Interviewer: The target is an S-adenosyl-L-methionine methyltransferase, with this sequence: MITRLDLFIDRMVSQRACLDYAIAETAGMSGPVFELGLGNGRTYHHMKHNINGRDIYVFERAVASHPDSTPPEELTILGDVRETLPAAVERFGATASLIHADLGGHNRAKNDAFARLVSPLIEPLLAVGGMMVSSDRMYFDSLREMPLPPDAVEGRCFIYRRDA

The starting minibinder is: MKYLEYEGALLPLEDVERAFSFAERLVRRNPEITRKEAADYIAREFGDKSIMYFAQDAATFALGIYNPDFDSYI

Designer: All structures and binding changes here are computed predictions, not measurements.

Interviewer: The first candidate carries L4E and R35I. Binder L4, in the strand, rests against target I9, and R35, in helix 2, hydrogen-bonds to target N40 and the G39 and A64 backbones. Does it retain, exceed or fall short of the starting design's predicted binding?

Designer: It is predicted to fall far short, with no reliable binding mode. Isoleucine cannot make arginine's hydrogen bonds, and glutamate puts charge beside a hydrophobic residue. Either could be responsible.

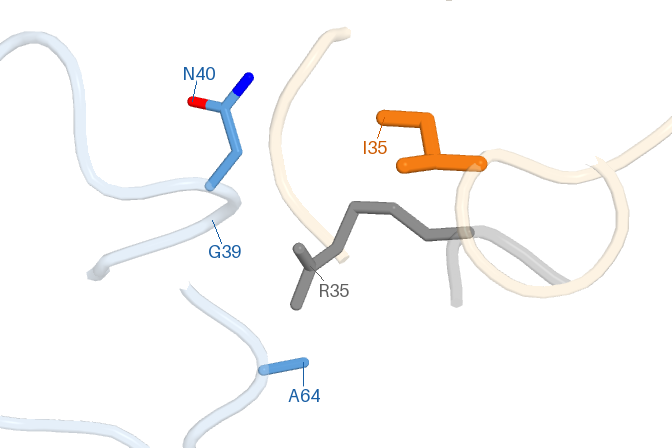
R35I beside target G39, N40 and A64, with the old side chain gray, the new one orange and target residues blue. These views use one predicted model apiece and draw its polar contacts as dashes; a bond that most other predictions lack is treated as absent in the text.

Interviewer: Do E7Q and F61W compromise predicted binding? The binder's loop residue E7 lies against target R42, and F61, in helix 3, against target L7 and F8.

Designer: No, they strengthen it in the model, making this the current lead. Q7 only grazes the target, while W61 adds target R4, perhaps because its larger ring covers more surface. Binder I65 loses its contacts, but D71 and Y73 gain bonds to target R61. Neither mutation can take sole credit.

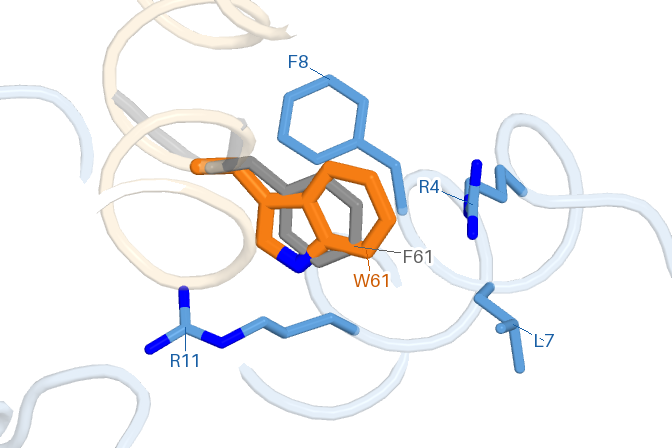
F61W with target R4, L7, F8 and R11.

Interviewer: Would Y53D with D71K be expected to raise or lower binding? Binder Y53, in helix 3, leans on target H66, and D71, in the tail loop, forms a salt bridge with target R61.

Designer: The model has them lowering it sharply, and no convincing complex emerges. Lysine would face a like charge, while aspartate offers H66 no ring to lean on.

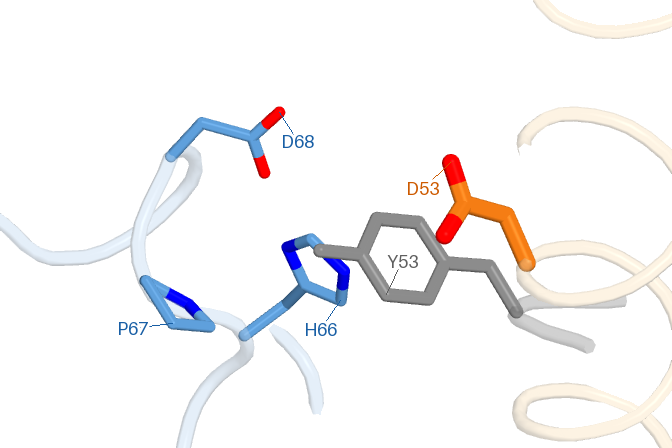
Y53D near target H66, P67 and D68.

Interviewer: Does predicted binding get worse or better with R35H and I74Q? Binder R35 bonds to target N40 and A64, and the terminal I74 nestles against target K110 and F114.

Designer: Much worse, the model suggests, and it cannot place the binder with confidence. Histidine probably lacks arginine's reach, and polar glutamine seems a poorer partner for F114.

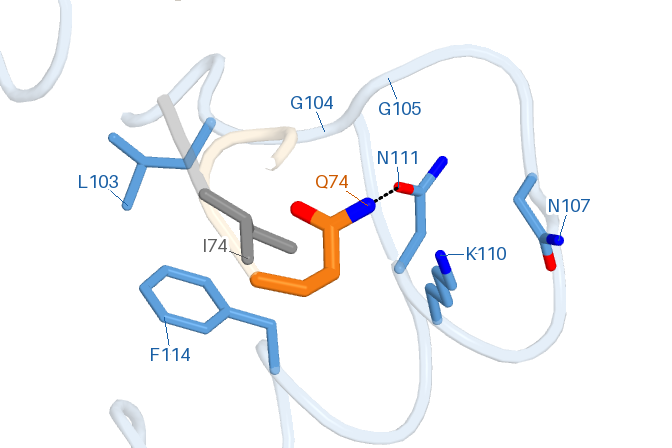
I74Q with target residues including K110, N111 and F114.

Interviewer: Rank L4P with Y53A against the current lead. Binder L4 only brushes target I9 here, and Y53 contacts target H66.

Designer: The lead appears stronger in the prediction. P4 still brushes I9, but A53 makes no lasting contact, and binder Q56 loses its backbone bond to target N40. The missing ring may matter, as may proline's tendency to disrupt strands.

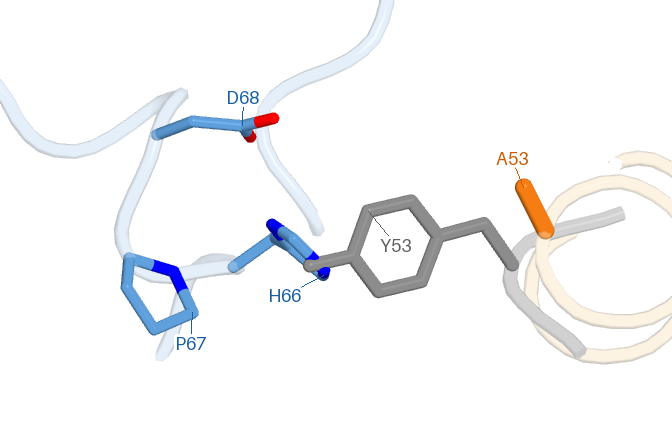
Y53A beside target H66, P67 and D68.

Interviewer: Is R28K with F70Y predicted to bind less well? Binder R28, in helix 1, sits near the like-charged target R4, and F70, in the tail, has no stable contact.

Designer: No, it is expected to bind better, and it becomes the current lead. Neither new residue holds a target contact. Less repulsion from R4 is possible, although lysine is also positive, so the contacts don't really explain the gain.

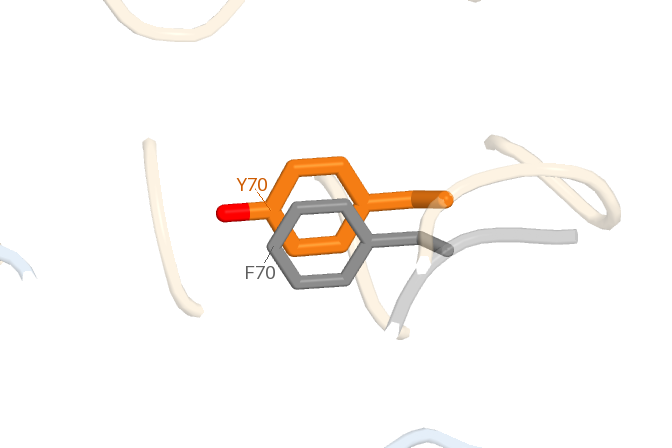
F70Y, with no target residue close enough to draw.

Interviewer: Do R35W and Y73E retain, exceed or fall short of that computed binding? Binder R35 bonds to target G39, N40 and A64. Y73, in the tail, sits among target E60, R61, V81, L103 and F114, with hydrogen bonds to the backbone there.

Designer: They fall far short in the prediction, leaving no dependable pose. Tryptophan probably cannot reproduce arginine's bonding, and glutamate brings negative charge into a partly hydrophobic pocket beside E60.

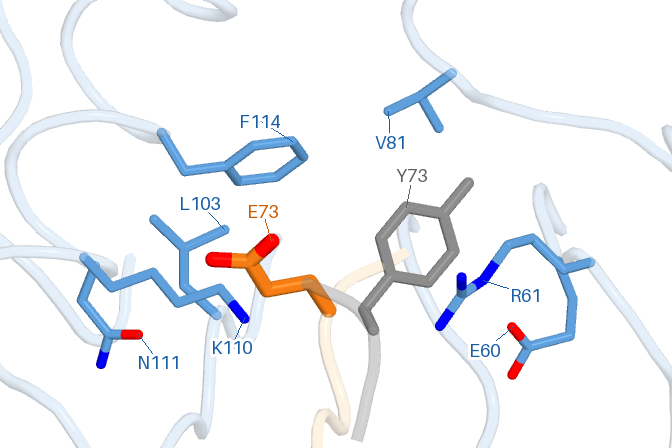
Y73E among target E60, R61, V81, L103 and F114.

Interviewer: Tell me if K49W and D57E compromise binding in the model. Both are in helix 3: K49 pairs with target D68, and D57 bonds to target N40 and R42.

Designer: Yes, predicted binding is badly compromised. E57 keeps both partners, but W49 loses the salt bridge without finding another contact, and binder Y73 loses bonds to target R61 and V81. The missing charge pair is a plausible cause, though the longer acid may contribute.

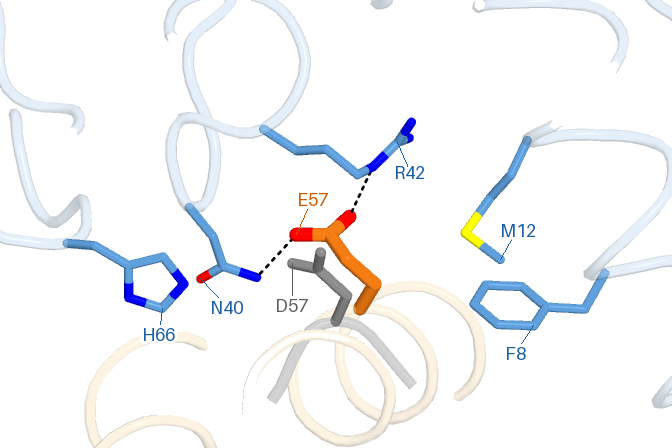
D57E with target F8, M12, N40, R42 and H66.

Interviewer: Would E5D with Y53D be expected to raise or lower binding? Binder E5, in the strand, skims target R16, while Y53 lies along target H66, P67 and D68.

Designer: Lower it, according to the prediction. D5 gains a salt bridge with R16, but D53 scarcely reaches H66, and binder I74 leaves target K110 and F114. An acid near D68 seems a poor substitute for the ring. The decline is milder than when Y53D accompanied D71K, hinting that the charge reversal hurt too.

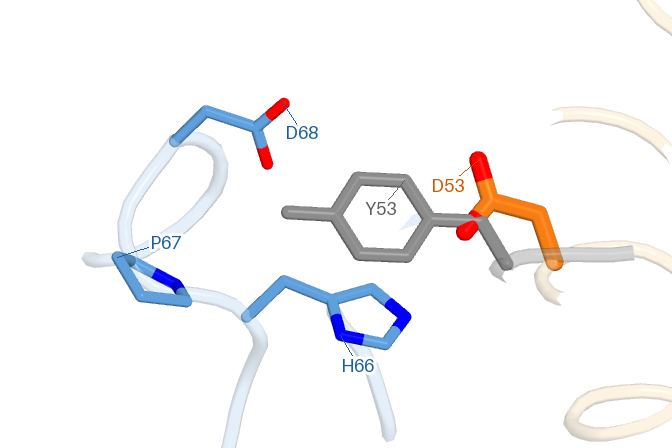
Y53D against target H66, P67 and D68.

Interviewer: Is modelled binding worse or better with V16F and S72Q? Binder V16, in helix 1, touches target L5, and S72, in the tail, hydrogen-bonds to the target's G104 backbone.

Designer: Far worse, by the prediction. F16 has no persistent contact, and Q72 loses the bond, merely skirting target D102 to G104. Binder W61 gains target H106, but F54 and Y73 lose contacts. Both replacements may be too bulky.

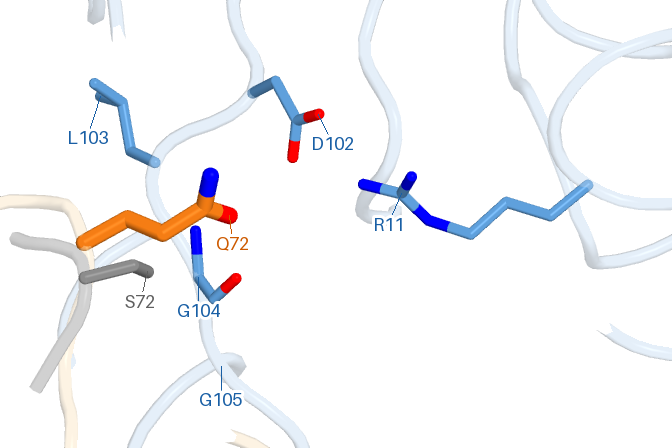
S72Q near target D102, L103, G104 and G105.

Interviewer: Which is predicted to bind more strongly, the current lead or a candidate with D57E and Y73F? Binder D57 bonds to target N40 and R42, and Y73 to the backbones of target R61, G79 and V81.

Designer: The lead, in the model. E57 keeps its bonds and adds target F8. F73 keeps the R61 bond but loses the G79 and V81 bonds, shifting toward target K110 and N111 as binder I74 moves toward V81. Tyrosine's hydroxyl may hold the tail in position, though D57E could share the blame.

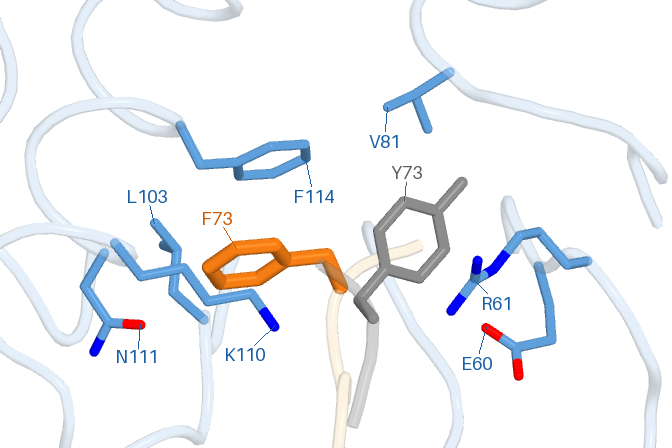
Y73F with target R61, V81, L103, K110, N111 and F114.

Interviewer: Would V16N with A58H be expected to bind less well? Binder V16 meets target L5, and A58, in helix 3, sits against target F8.

Designer: Yes, it is predicted to bind much less well, with no credible arrangement. Asparagine is polar for a leucine partner, and histidine may crowd F8.

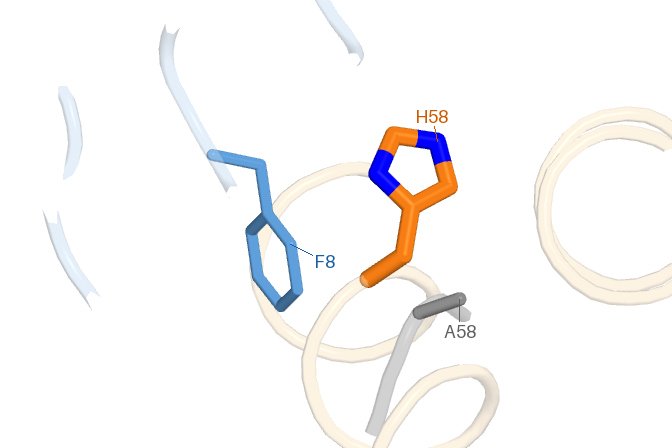
A58H next to target F8.

Interviewer: Do A58I and I74M retain, exceed or fall short of the lead's predicted binding? Binder A58 touches target F8, and I74 touches target K110 and F114.

Designer: They fall far short computationally, again without a settled pose. Both replacements are hydrophobic, so shape is the likelier problem. Position 58 may have room only for a small residue, although I74M could also be responsible.

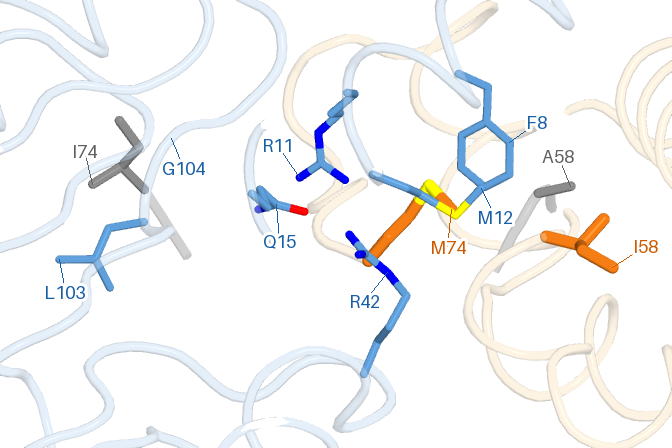
A58I and I74M, laid onto the earlier design's pose, with target residues including F8, M12 and L103.

Interviewer: Do E5W and F54D compromise computed binding? Binder E5 grazes target R16, and F54, in helix 3, covers target F8 and M12.

Designer: Yes, severely in the prediction, which finds no trustworthy complex. Aspartate would press a charge against a hydrophobic patch. That seems the likelier cause, but E5W cannot be excluded.

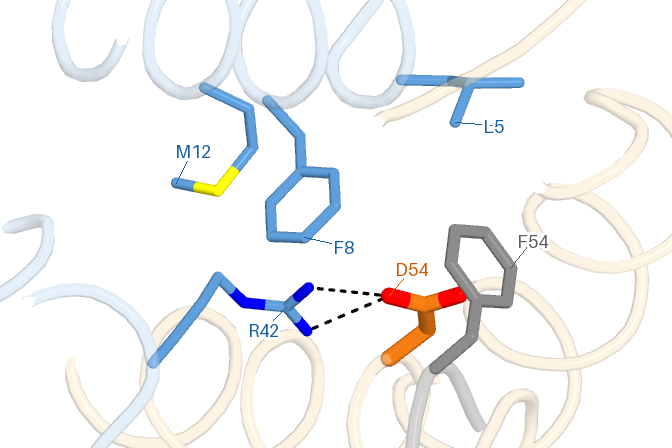
F54D facing target L5, F8, M12 and R42.

Interviewer: Is L13Y with E24D predicted to raise or lower binding? Both are in helix 1: L13 makes no regular contact, and E24 forms a salt bridge with target R4.

Designer: Raise it, the model suggests, so this becomes the current lead. Y13 reaches target I9, the shorter D24 preserves the salt bridge, and binder W61 now touches and hydrogen-bonds to target H106. The tyrosine plausibly extends the hydrophobic interface, though its contribution isn't isolated.

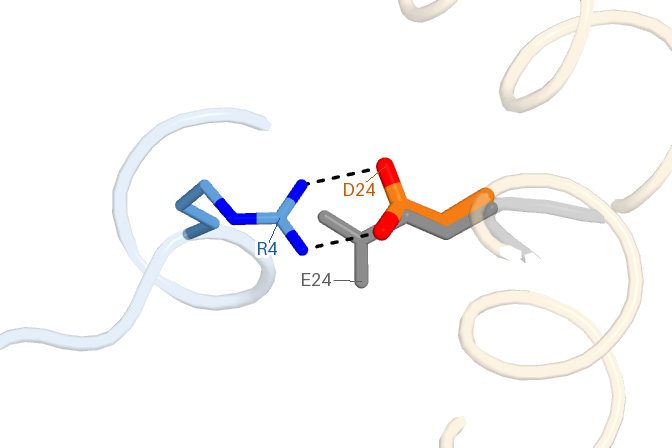
E24D beside target R4.

Interviewer: Does predicted binding get worse or better with Y13L and D57Y? Binder Y13 contacts target I9, and D57 hydrogen-bonds to target N40.

Designer: Worse, most likely. L13 lets go of I9. Y57 presses against target F8, M12, N40 and R42 but lacks the hydrogen bond. Binder Q7 gains contacts while E5, V16 and R35 lose some, suggesting that the extra bulk shifts the fit.

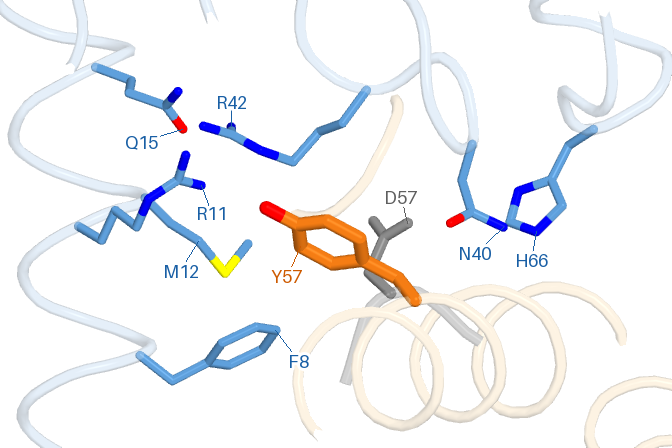
D57Y with target F8, M12, N40 and R42.

Interviewer: Rank V16A with I65V against the current lead. Binder V16 touches target L5, and I65, in helix 3, rests on target H106.

Designer: The lead is predicted to bind more strongly. A16 loses L5, and V65 trades packing against H106 for a backbone hydrogen bond. Binder W61 gains a contact, but E5, Y53 and F54 lose some. The smaller side chains probably leave gaps.

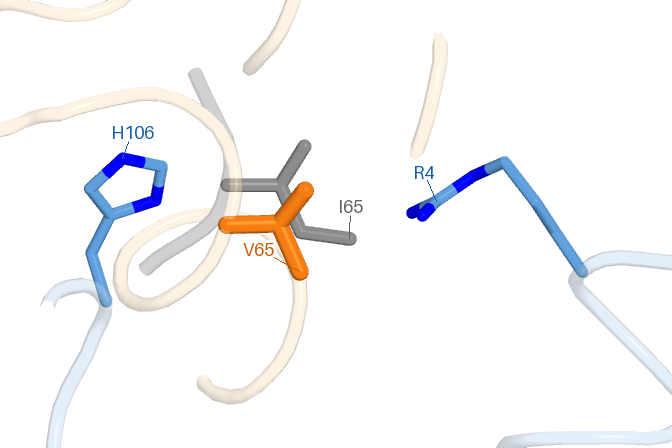
I65V near target R4 and H106.

Interviewer: Would L4A with E17Q be expected to bind less well? Binder L4 meets target I9, and E17, in helix 1, lies against target L5.

Designer: Yes, far less well in the model. Q17 still meets L5, but A4 loses I9, while binder E5 loses target R16 and Y53 loses target P67 and D68. Leucine may both contact the target and brace the binder's strand, though the lost charge at 17 could matter too.

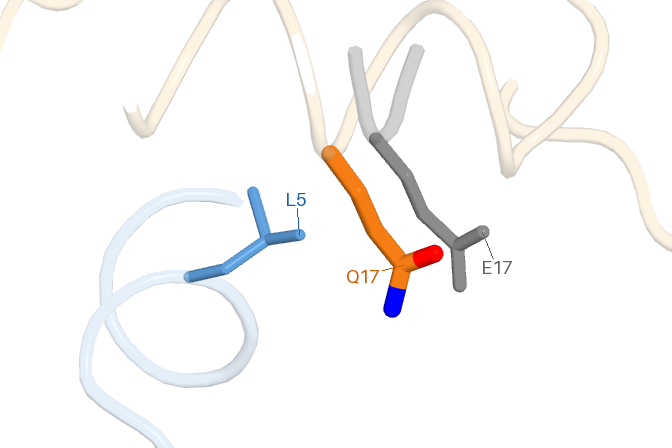
E17Q beside target L5.

Interviewer: Which design comes out best overall?

Designer: The one carrying E7Q, L13Y, E24D, R28K, F61W and F70Y. Its predicted binding is far better than the start's, with a confidently modelled interface.

Its sequence is: MKYLEYQGALLPYEDVERAFSFADRLVKRNPEITRKEAADYIAREFGDKSIMYFAQDAATWALGIYNPDYDSYI

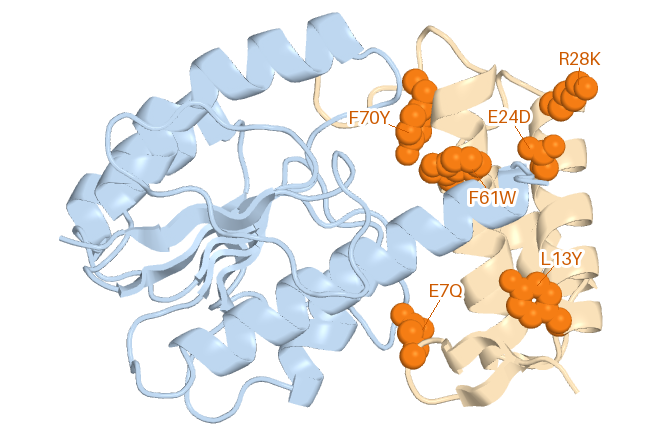
The final complex, with the target pale blue, the binder pale orange and side chains that differ from the start as orange spheres.

Interviewer: What does this target want from a binder?

Designer: The predictions favor hydrophobic cover for the target helix bearing L5, L7, F8, I9 and M12. The binder supplies it through L4 and V16, aromatics at 13, 20, 54 and 61, and a small A58. Around target N40, they favor the hydrogen bonds of binder R35, Q56, D57 and T60, with Y53's ring along target H66 to D68.

They also favor complementary charges: binder D24 with target R4, K49 with D68, and D71 with R61. In the binder's tail, the predictions favor a small S72, Y73 with its hydroxyl, and I74 against target F114.

Mutations came in pairs, so individual preferences remain inferences. The candidates argue against replacing R35, putting acids at the aromatic positions 53, 54 or 73, removing salt bridges, enlarging A58, or changing the well-fitted L4 and V16.